The target was a GpE family phage tail protein from Betaproteobacteria, or possibly one domain of it: MRHIHIRQPRAGDLLGVSIKDLLDIEMGALIQVLPKITTPRIRRSEAEQAPPAALIALGARVANLLIDGLQDAQRTMSDDSLRLPPAVEEAMADIATVFHWPMADLRALTIPELLTWHARARARACPDEQD

The starting design was a 70-residue minibinder: MSKKEKKILKKLKKAEEKLARKLIKGQKKLRKKYPNWPKDDSLAEFLSDLKKMFNKLFKEYDEDVEKVLS

A model of the two together, with the target as the first chain:
Amino acid sequence: MRHIHIRQPRAGDLLGVSIKDLLDIEMGALIQVLPKITTPRIRRSEAEQAPPAALIALGARVANLLIDGLQDAQRTMSDDSLRLPPAVEEAMADIATVFHWPMADLRALTIPELLTWHARARARACPDEQD
Amino acid sequence: MSKKEKKILKKLKKAEEKLARKLIKGQKKLRKKYPNWPKDDSLAEFLSDLKKMFNKLFKEYDEDVEKVLS
């Protein structure tokens, strides 16, 4: 067992990175994100040189953390309204369009918070599609 | 590093490699179950299946590690 802390990713940590790819344990996405969310920090070069099995295991820990947060968010929303955007930036743009939030606030949202607010933004933009 | 410590690290590496193989296999099964993921599939159903897989595989891994360290 490694003594590395992994925190919930925020929108700012996943710029240029797909949430789907992290849930799929895609190595390129993982290598980009690990330096931003680990303590002690796993540098990009360390991740690139890590044994594949170790990197896959770390990726599963990241994905599991995301799943836990997203399941909590789904329970709070009390419906099946959460969707994965194709990119974090698209959810951020939609939220900004509807709620006029500054980019700094959007970048600070955890991924579960981002998807919750994205669902709320979609509901306001397309109310007839809620079922 | 002692001979005992080298043996423990080798066993931990094997447990991690087993976990990685099972994770890859499980991901392939999920991709077949959700071929259009995430576009048309419920996020809730996918996350539930993925969580069940992770719970099982991490439990097995934790048991393997516990045996090595006992």

The site was largely helical. It comprised a patch around target Lys20, Leu23, Asp24 and Ile25, a stretch from target Ala53 to Gln74, and a loop bearing target Leu82 and Leu84. The binder met it with two helices and the loop between them. Every structure and outcome here was computed rather than measured.

Each mutant was compared with the baseline, the best design up to that point. Below, changes and unlabelled residues belong to the binder, and target residues are labelled as such.

The binder was first changed by p.Leu23Phe and p.Phe46Trp. What followed for predicted binding was a large impairment. In helix 1, Leu23 had rested on target Ile56 and Ala60, whereas phenylalanine lay against target Ile25. In helix 2, Trp46 reached target Leu23, but Ile24 lost target Ile56 and Trp37 lost target Leu23. The larger rings may have disturbed the surrounding fit.

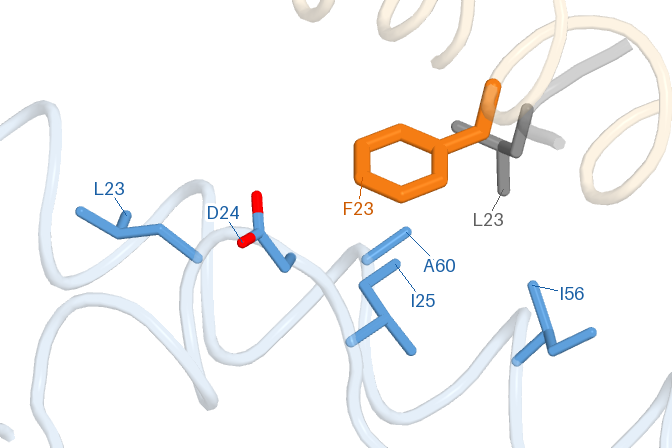
The p.Leu23Phe change near target Ile25, Ile56 and Ala60, with the old side chain gray, the new one orange and target residues blue. Here and below, any dashes link polar atoms that lie close in one sampled model; the text follows the consensus of the predictions, so the two can differ.

Consider next p.Glu16Leu, p.Ser42Thr and p.Lys51Leu. Together they hurt predicted binding. Leu16 kept the glutamate's contacts with target Ala53 and Ala54, but Thr42 lost the serine's hydrogen bond to target Asp80. Leu51 still touched target Ile67, without the lysine's hydrogen bond to target Asn64 or salt bridge to target Asp68. Polar contacts had been surrendered with no new packing in return, a possible cause of the decline.

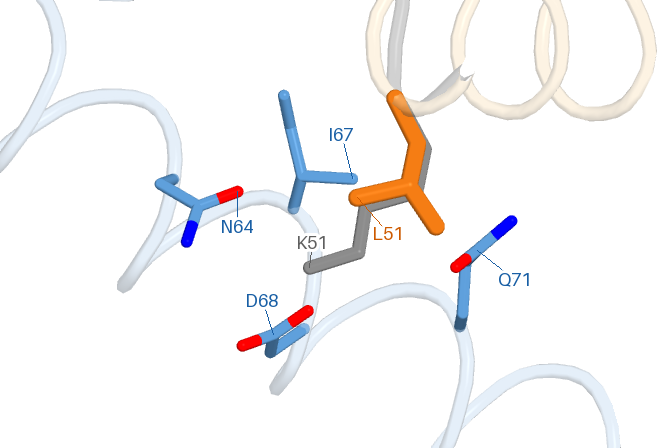
The p.Lys51Leu change beside target Asn64, Ile67 and Asp68.

For this binder, p.Ala20Val with p.Ala44Glu greatly hindered modelled binding. Ala20 had fitted against target Ala53 and Ile56; the branched valine kept only the latter, and nearby Glu16 and Glu17 also lost contacts. Glu44 reached target Gln74 but brought its negative charge close to target Asp80. Crowding, repulsion or both could have been responsible.

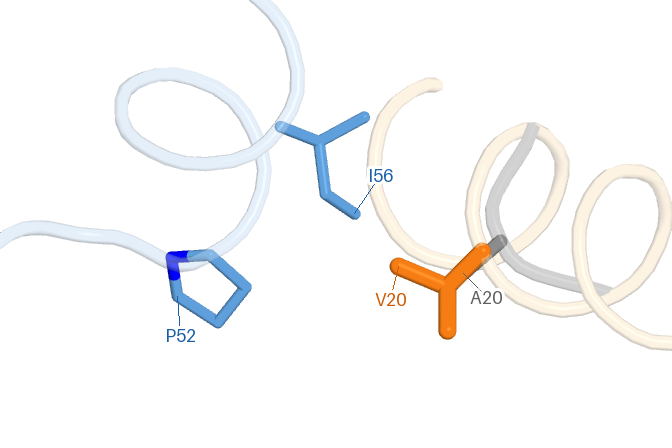
The p.Ala20Val change near target Pro52 and Ile56, with the old binder laid onto the new pose.

For the mutant carrying p.Glu16Asp, p.Glu17Arg and p.Leu47Ala, the predicted strength of binding shrank. Both new helix 1 residues merely grazed target Ala53. Leu47 had spanned target Leu23, Ile67 and Leu70, but alanine reached only target Ile67, and neighbouring packing thinned too. A methyl group was probably too small for this hydrophobic patch.

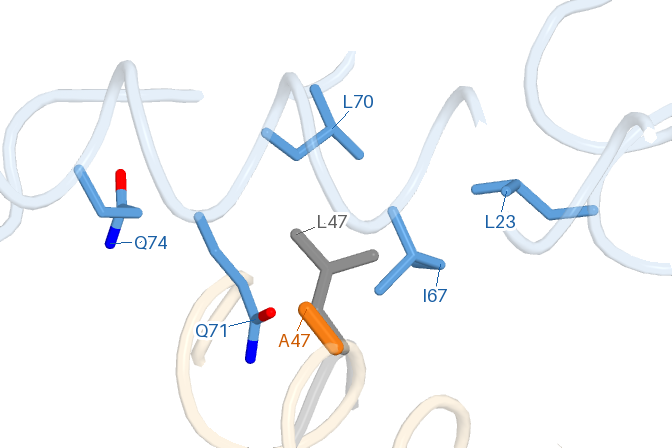
The p.Leu47Ala change among target Leu23, Ile67 and Leu70.

The binder was then changed by p.Trp37Phe and p.Phe58Leu. The predicted consequence was a severe impairment. In the loop, Trp37 had covered target Lys20, Leu23 and Leu84, and the smaller ring no longer reached target Leu23. In helix 2, Phe58 had lain against target Ala60 and Arg61, whereas leucine made only glancing contact. Both positions stayed hydrophobic, suggesting that size and shape also mattered.

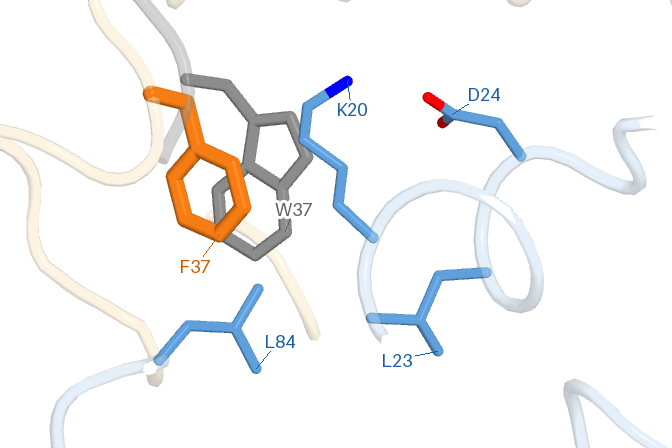
The p.Trp37Phe change beside target Lys20, Leu23 and Leu84.

Take now p.Ala44Gln, p.Phe46Leu and p.Lys51Ser. They left predicted binding about the same, and the baseline was kept. Gln44 gained contact with target Gln74, while Leu46 lost the phenylalanine's faint touch on target Asp24. Ser51 was too short to keep the lysine's bonds to target Asn64 and Asp68. Those bonds therefore seemed dispensable, at least in this combination, so their loss alone might not explain the earlier Leu51 mutant.

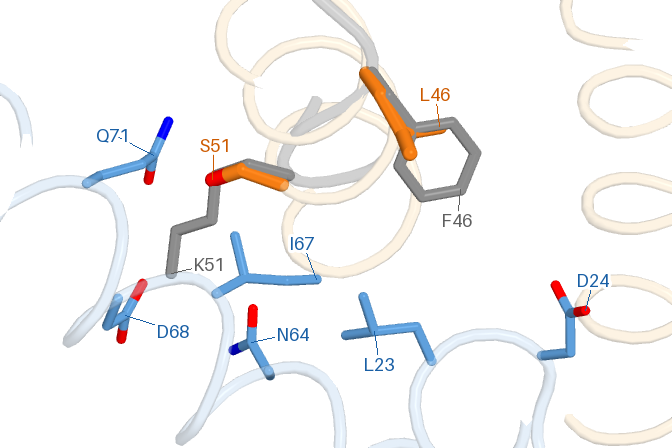
The p.Lys51Ser and p.Phe46Leu changes, with target Asp24, Asn64, Ile67 and Asp68.

In combination, p.Gln27Arg, p.Leu43Tyr and p.Phe54Met strongly hindered computed binding. Arg27 moved the glutamine's hydrogen bond from the backbone of target Leu23 to that of target Asp24, and Tyr43 traded target Leu84 for target Gln74. Phe54 had bridged target Ile25, Ala60, Ala63, Asn64 and Ile67, but methionine retained only target Ala60 and Asn64. The flexible chain may have filled this space less well than a flat ring.

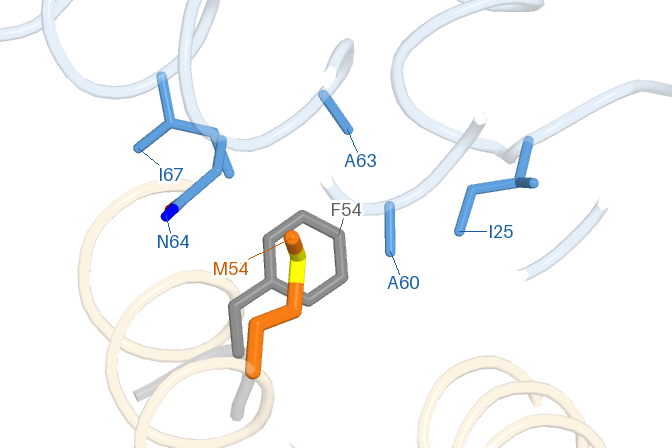
The p.Phe54Met change among target Ile25, Ala60, Ala63, Asn64 and Ile67.

For the p.Arg31Gln, p.Trp37Gln and p.Lys51Ile mutant, predicted binding strength fell sharply. Position 31, in helix 1, remained at the margin of the interface. Ile51 lay against target Ile67 and Gln71 but could form no salt bridge. Gln37 kept target Lys20 while releasing target Leu23 and Leu84, and a polar amide was probably a poor substitute for tryptophan beside those leucines.

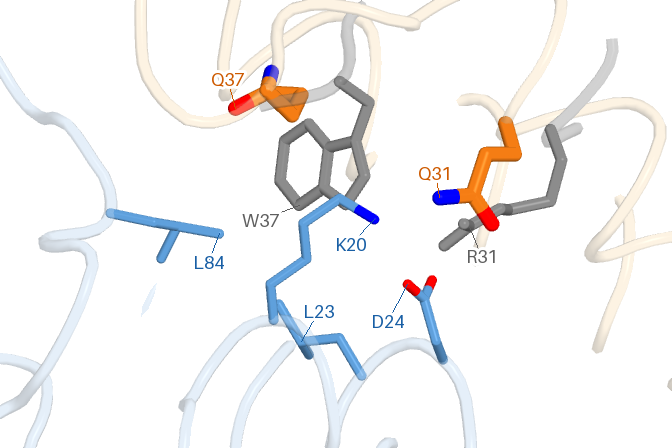
The p.Trp37Gln and p.Arg31Gln changes near target Lys20, Leu23, Asp24 and Leu84.

The binder was next changed by p.Ala20Val, p.Gln27Glu and p.Phe54Tyr. What followed in the prediction was impaired binding. Val20 only brushed target Ile56, and Glu27 lost the glutamine's backbone hydrogen bond, as expected of a carboxylate with no hydrogen to donate. Tyr54 bonded to the backbone of target Leu23 but left target Ala60, Asn64 and Ile67. The new bond apparently did not repay the combined losses.

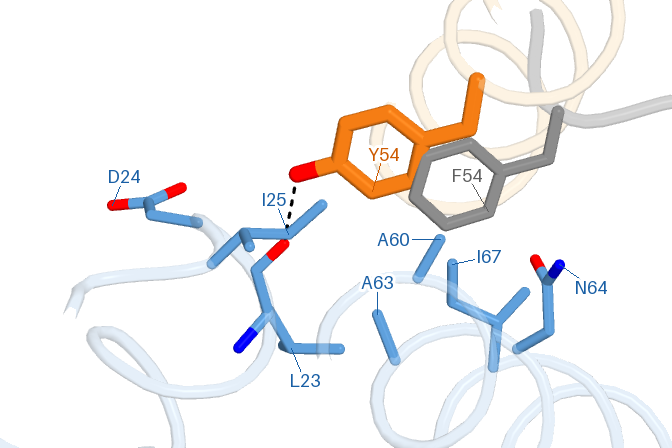
The p.Phe54Tyr change with target Leu23, Ile25, Ala60, Asn64 and Ile67.

Consider p.Ile24Val, p.Arg31Lys and p.Leu50Tyr. These helped predicted binding, and the mutant became the baseline. Val24 loosened the contact with target Ile56, and Lys31, like the arginine, only skimmed target Asp24. In helix 2, Tyr50 preserved the leucine's packing against target Leu23 and Ile67 while adding a hydrogen bond to the backbone of target Leu23. Gln27 shifted its own bond to the backbone of target Asp24. Tyrosine's pairing of ring and hydroxyl was a plausible source of the gain, although it was not tested alone.

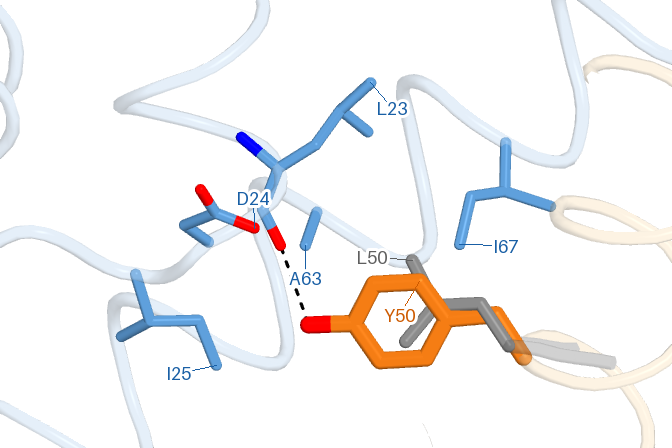
The p.Leu50Tyr change beside target Leu23, Asp24 and Ile67.

For this new baseline, p.Tyr50Leu with p.Phe54Leu greatly hindered predicted binding. Restoring Leu50 kept the packing but removed the backbone hydrogen bond. Leu54 only grazed the surface around target Ala63, Asn64 and Ile67, and helix 1 lost contacts with target Ala53 and Ala54. Removing both rings at once may have left helix 2 poorly seated.

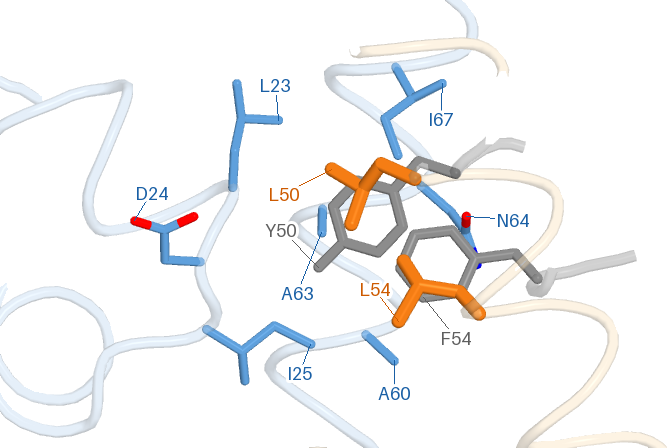
The p.Phe54Leu and p.Tyr50Leu changes with target Leu23, Ala63, Asn64 and Ile67.

For the mutant with p.Lys51Arg, p.Phe54Tyr and p.Phe58His, the modelled strength of binding shrank greatly. Arg51 preserved the salt bridge to target Asp68, but Tyr54 left target Ala63 and Ile67, and His58 held none of the phenylalanine's contacts with target Ala60, Arg61 and Asn64. Tyr50 also lost its backbone bond. The more polar rings seemed ill suited to this alanine-rich surface.

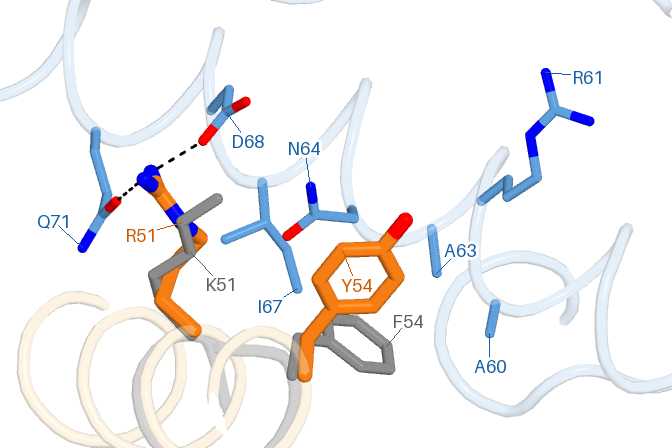
The p.Lys51Arg and p.Phe54Tyr changes along target Ala60, Asn64, Ile67 and Asp68.

The binder was changed by p.Ala20Val and p.Leu47His. The result for predicted binding was a large impairment. No reliable arrangement of the complex emerged, so new contacts could not be assigned. In the baseline, Ala20 had sat against target Ala53 and Ile56, and Leu47 against target Ile67 and Leu70. Extra bulk at the first site or polarity at the second may have been to blame.

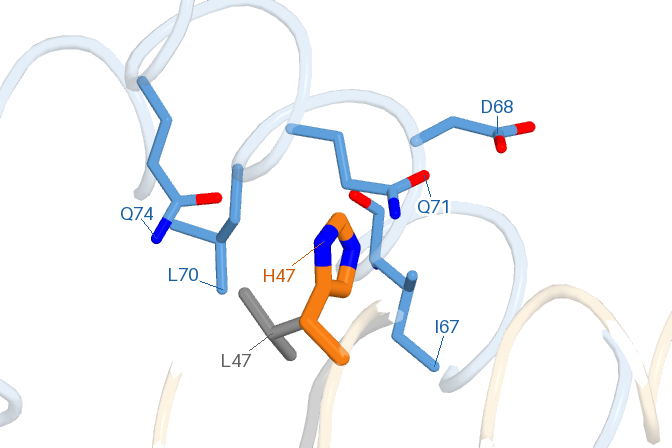
The p.Leu47His change near target Ile67 and Leu70, with the mutant laid onto the earlier design's pose.

Take next p.Lys31Tyr, p.Trp37Asp and p.Phe58Pro. They hurt computed binding. Tyr31 settled against target Asp24, but neither Asp37 nor Pro58 kept a lasting contact. The binder shifted, bringing helix 1 against target Pro51 and Pro52. Losing both aromatic side chains probably freed it to move, and proline may also have distorted helix 2.

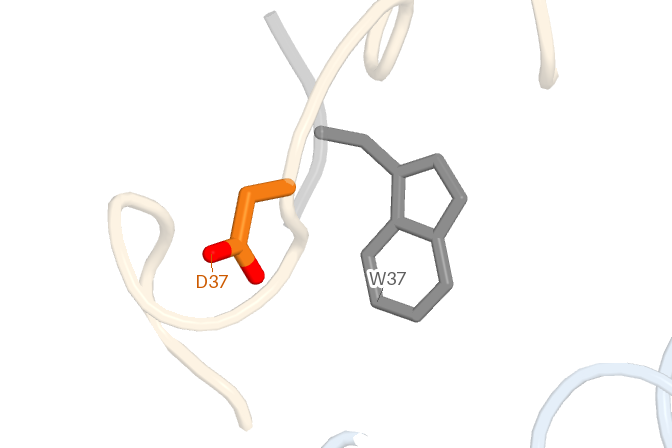
The p.Trp37Asp change, with the old binder laid onto the new pose and no target residue close enough to be drawn.

For this binder, p.Trp37His with p.Phe58Trp hindered predicted binding. Trp37 had covered target Lys20, Leu23 and Leu84 and, in this baseline, also hydrogen-bonded to target Asp24; histidine only brushed target Lys20 and Leu84. Trp58 retained target Ala60 and Arg61 but lost target Asn64. Aromatic character alone was apparently insufficient, even though Lys31 gained a salt bridge to target Glu26.

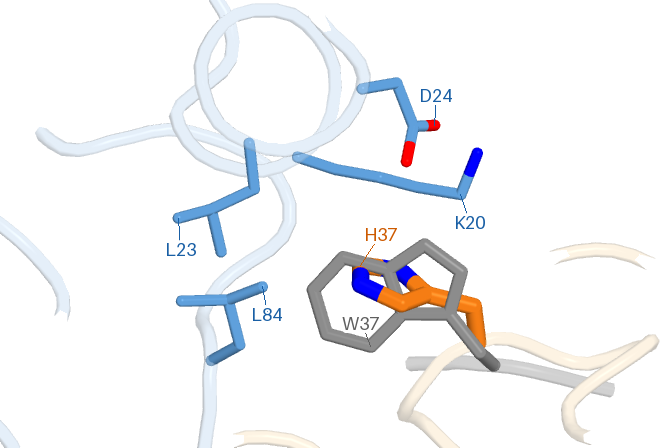
The p.Trp37His change near target Lys20, Leu23, Asp24 and Leu84.

For the p.Pro38Ser and p.Ala44Met mutant, the predicted strength of binding grew, and it became the baseline. In the loop, Ser38 kept the proline's contact with target Lys20 but released target Leu84, which Leu43 regained. Ala44 had scarcely reached target Gln74, whereas methionine lay along both target Gln71 and Gln74. Lys31 also formed a salt bridge with target Asp24. The long, uncharged side chain, a more flexible loop or both may have improved the fit.

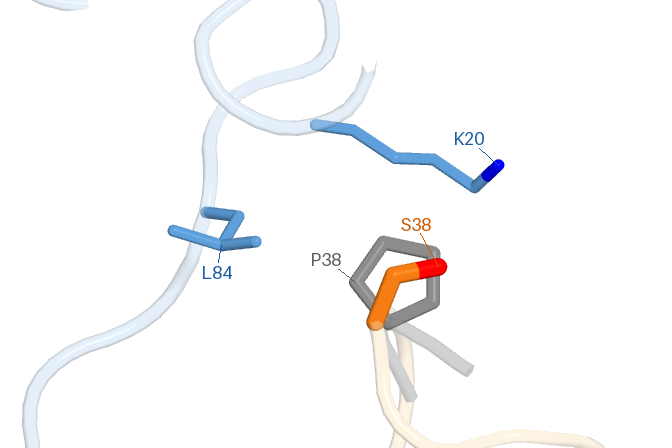
The p.Pro38Ser change beside target Lys20 and Leu84.

The binder was then changed by p.Lys31Asn, p.Trp37Glu and p.Asn55Thr. What followed was a predicted impairment of binding. Asn31 lost the salt bridge to target Asp24, Glu37 kept none of the tryptophan's contacts, and position 55 remained off the interface. Ser38 also left target Lys20, and Lys39 came near that like charge. Once more, the loop seemed to need its large hydrophobic ring.

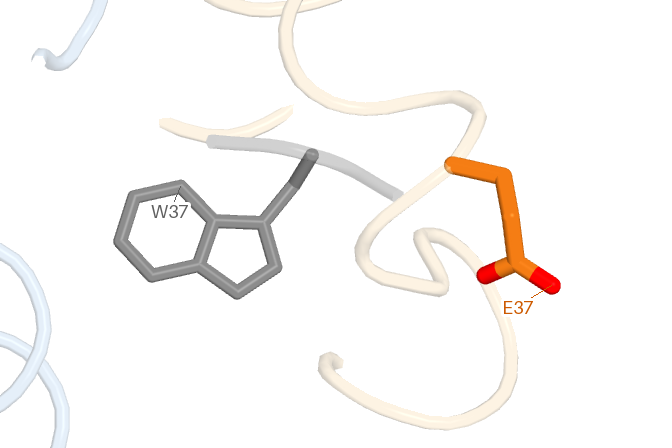
The p.Trp37Glu change, with the old binder laid onto the new pose and no target residue near enough to appear.

Consider now p.Tyr50Phe, p.Lys51Arg and p.Phe54Met. They badly hurt modelled binding. Lacking a hydroxyl, Phe50 lost the backbone bond to target Leu23, and it moved from target Ile67 to target Ile25. Arg51 reproduced the lysine's contacts, while Met54 kept only target Ala60. The losses at positions 50 and 54 offered the likeliest explanation, though their shares could not be separated.

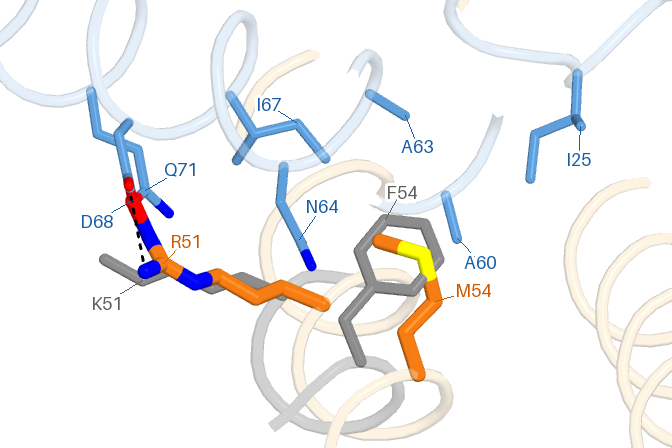
The p.Lys51Arg and p.Phe54Met changes with target Ala60, Asn64, Ile67 and Asp68.

For this binder, p.Leu23Thr, p.Gln27Asn and p.Phe54Leu were together about neutral for predicted binding, and the baseline was kept. Thr23 only skimmed target Ile56 and Ala60, Asn27 bonded to the backbone of target Leu23 instead of target Asp24, and Leu54 held just target Ala63 and Asn64. Meanwhile Val24 gained target Ile56, Tyr50 regained packing on target Leu23, and Asp41 formed a salt bridge with target Arg83. These gains may have offset the losses. Unlike the earlier Leu54 mutant, this one retained Tyr50.

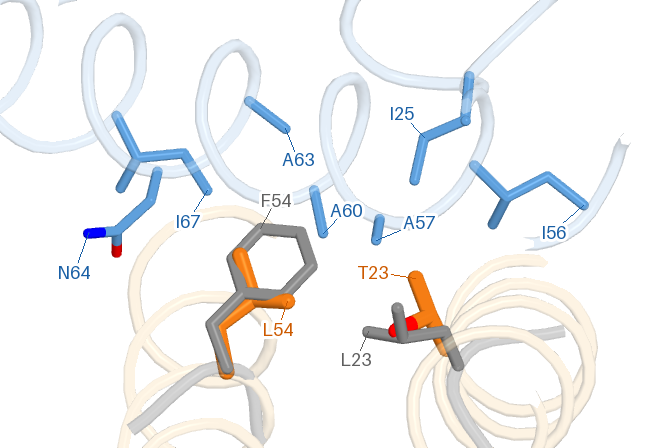
The p.Phe54Leu and p.Leu23Thr changes among target Ile56, Ala60, Ala63 and Asn64.

The best design overall carried p.Ile24Val, p.Arg31Lys, p.Pro38Ser, p.Ala44Met and p.Leu50Tyr. It was predicted to bind far better than the starting design, with a confidently modelled interface. Its sequence was: MSKKEKKILKKLKKAEEKLARKLVKGQKKLKKKYPNWSKDDSLMEFLSDYKKMFNKLFKEYDEDVEKVLS

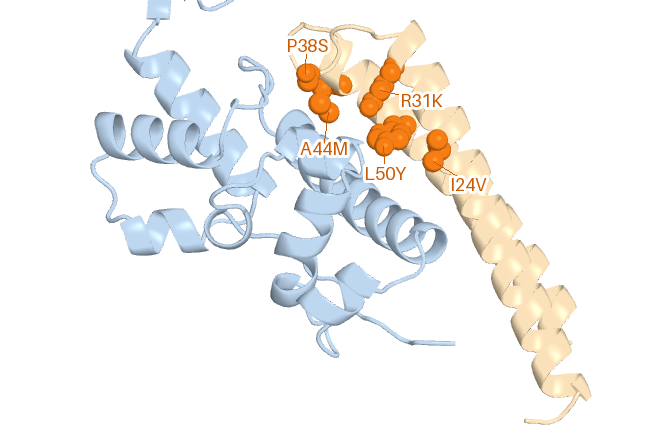
The whole final complex, with the target pale blue, the binder pale orange and side chains that differ from the start as orange spheres.

Because changes always came in groups, the preferences of single positions remained inferences. The predictions favored a hydrophobic face on helix 2, with Leu47 against target Leu23, Ile67 and Leu70, and with Phe54 and Phe58 over the surface around target Ala60 and Asn64. They favored tyrosine at position 50, able both to pack and to bond to the target backbone, and tryptophan at position 37, covering target Lys20, Leu23 and Leu84. On helix 1, they favored a small residue at position 20, against target Ala53 and Ile56, and an amide at position 27 to bond to the target backbone. At the edges, the best design placed methionine at position 44 along target Gln71 and Gln74, and lysines at positions 31 and 51 opposite target Asp24 and Asp68, although the latter salt bridge appeared dispensable.

The predictions disfavored every mutant that replaced Trp37, Leu47, Tyr50 or Phe58, or that put valine at position 20. Methionine or tyrosine at position 54 and an acid at position 44, near target Asp80, also appeared only in poorer mutants. Leucine at position 54 was tolerated only in a mutant that kept Tyr50. Overall, they favored preserving closely fitted hydrophobic packing and adding polar bonds where that packing could be kept.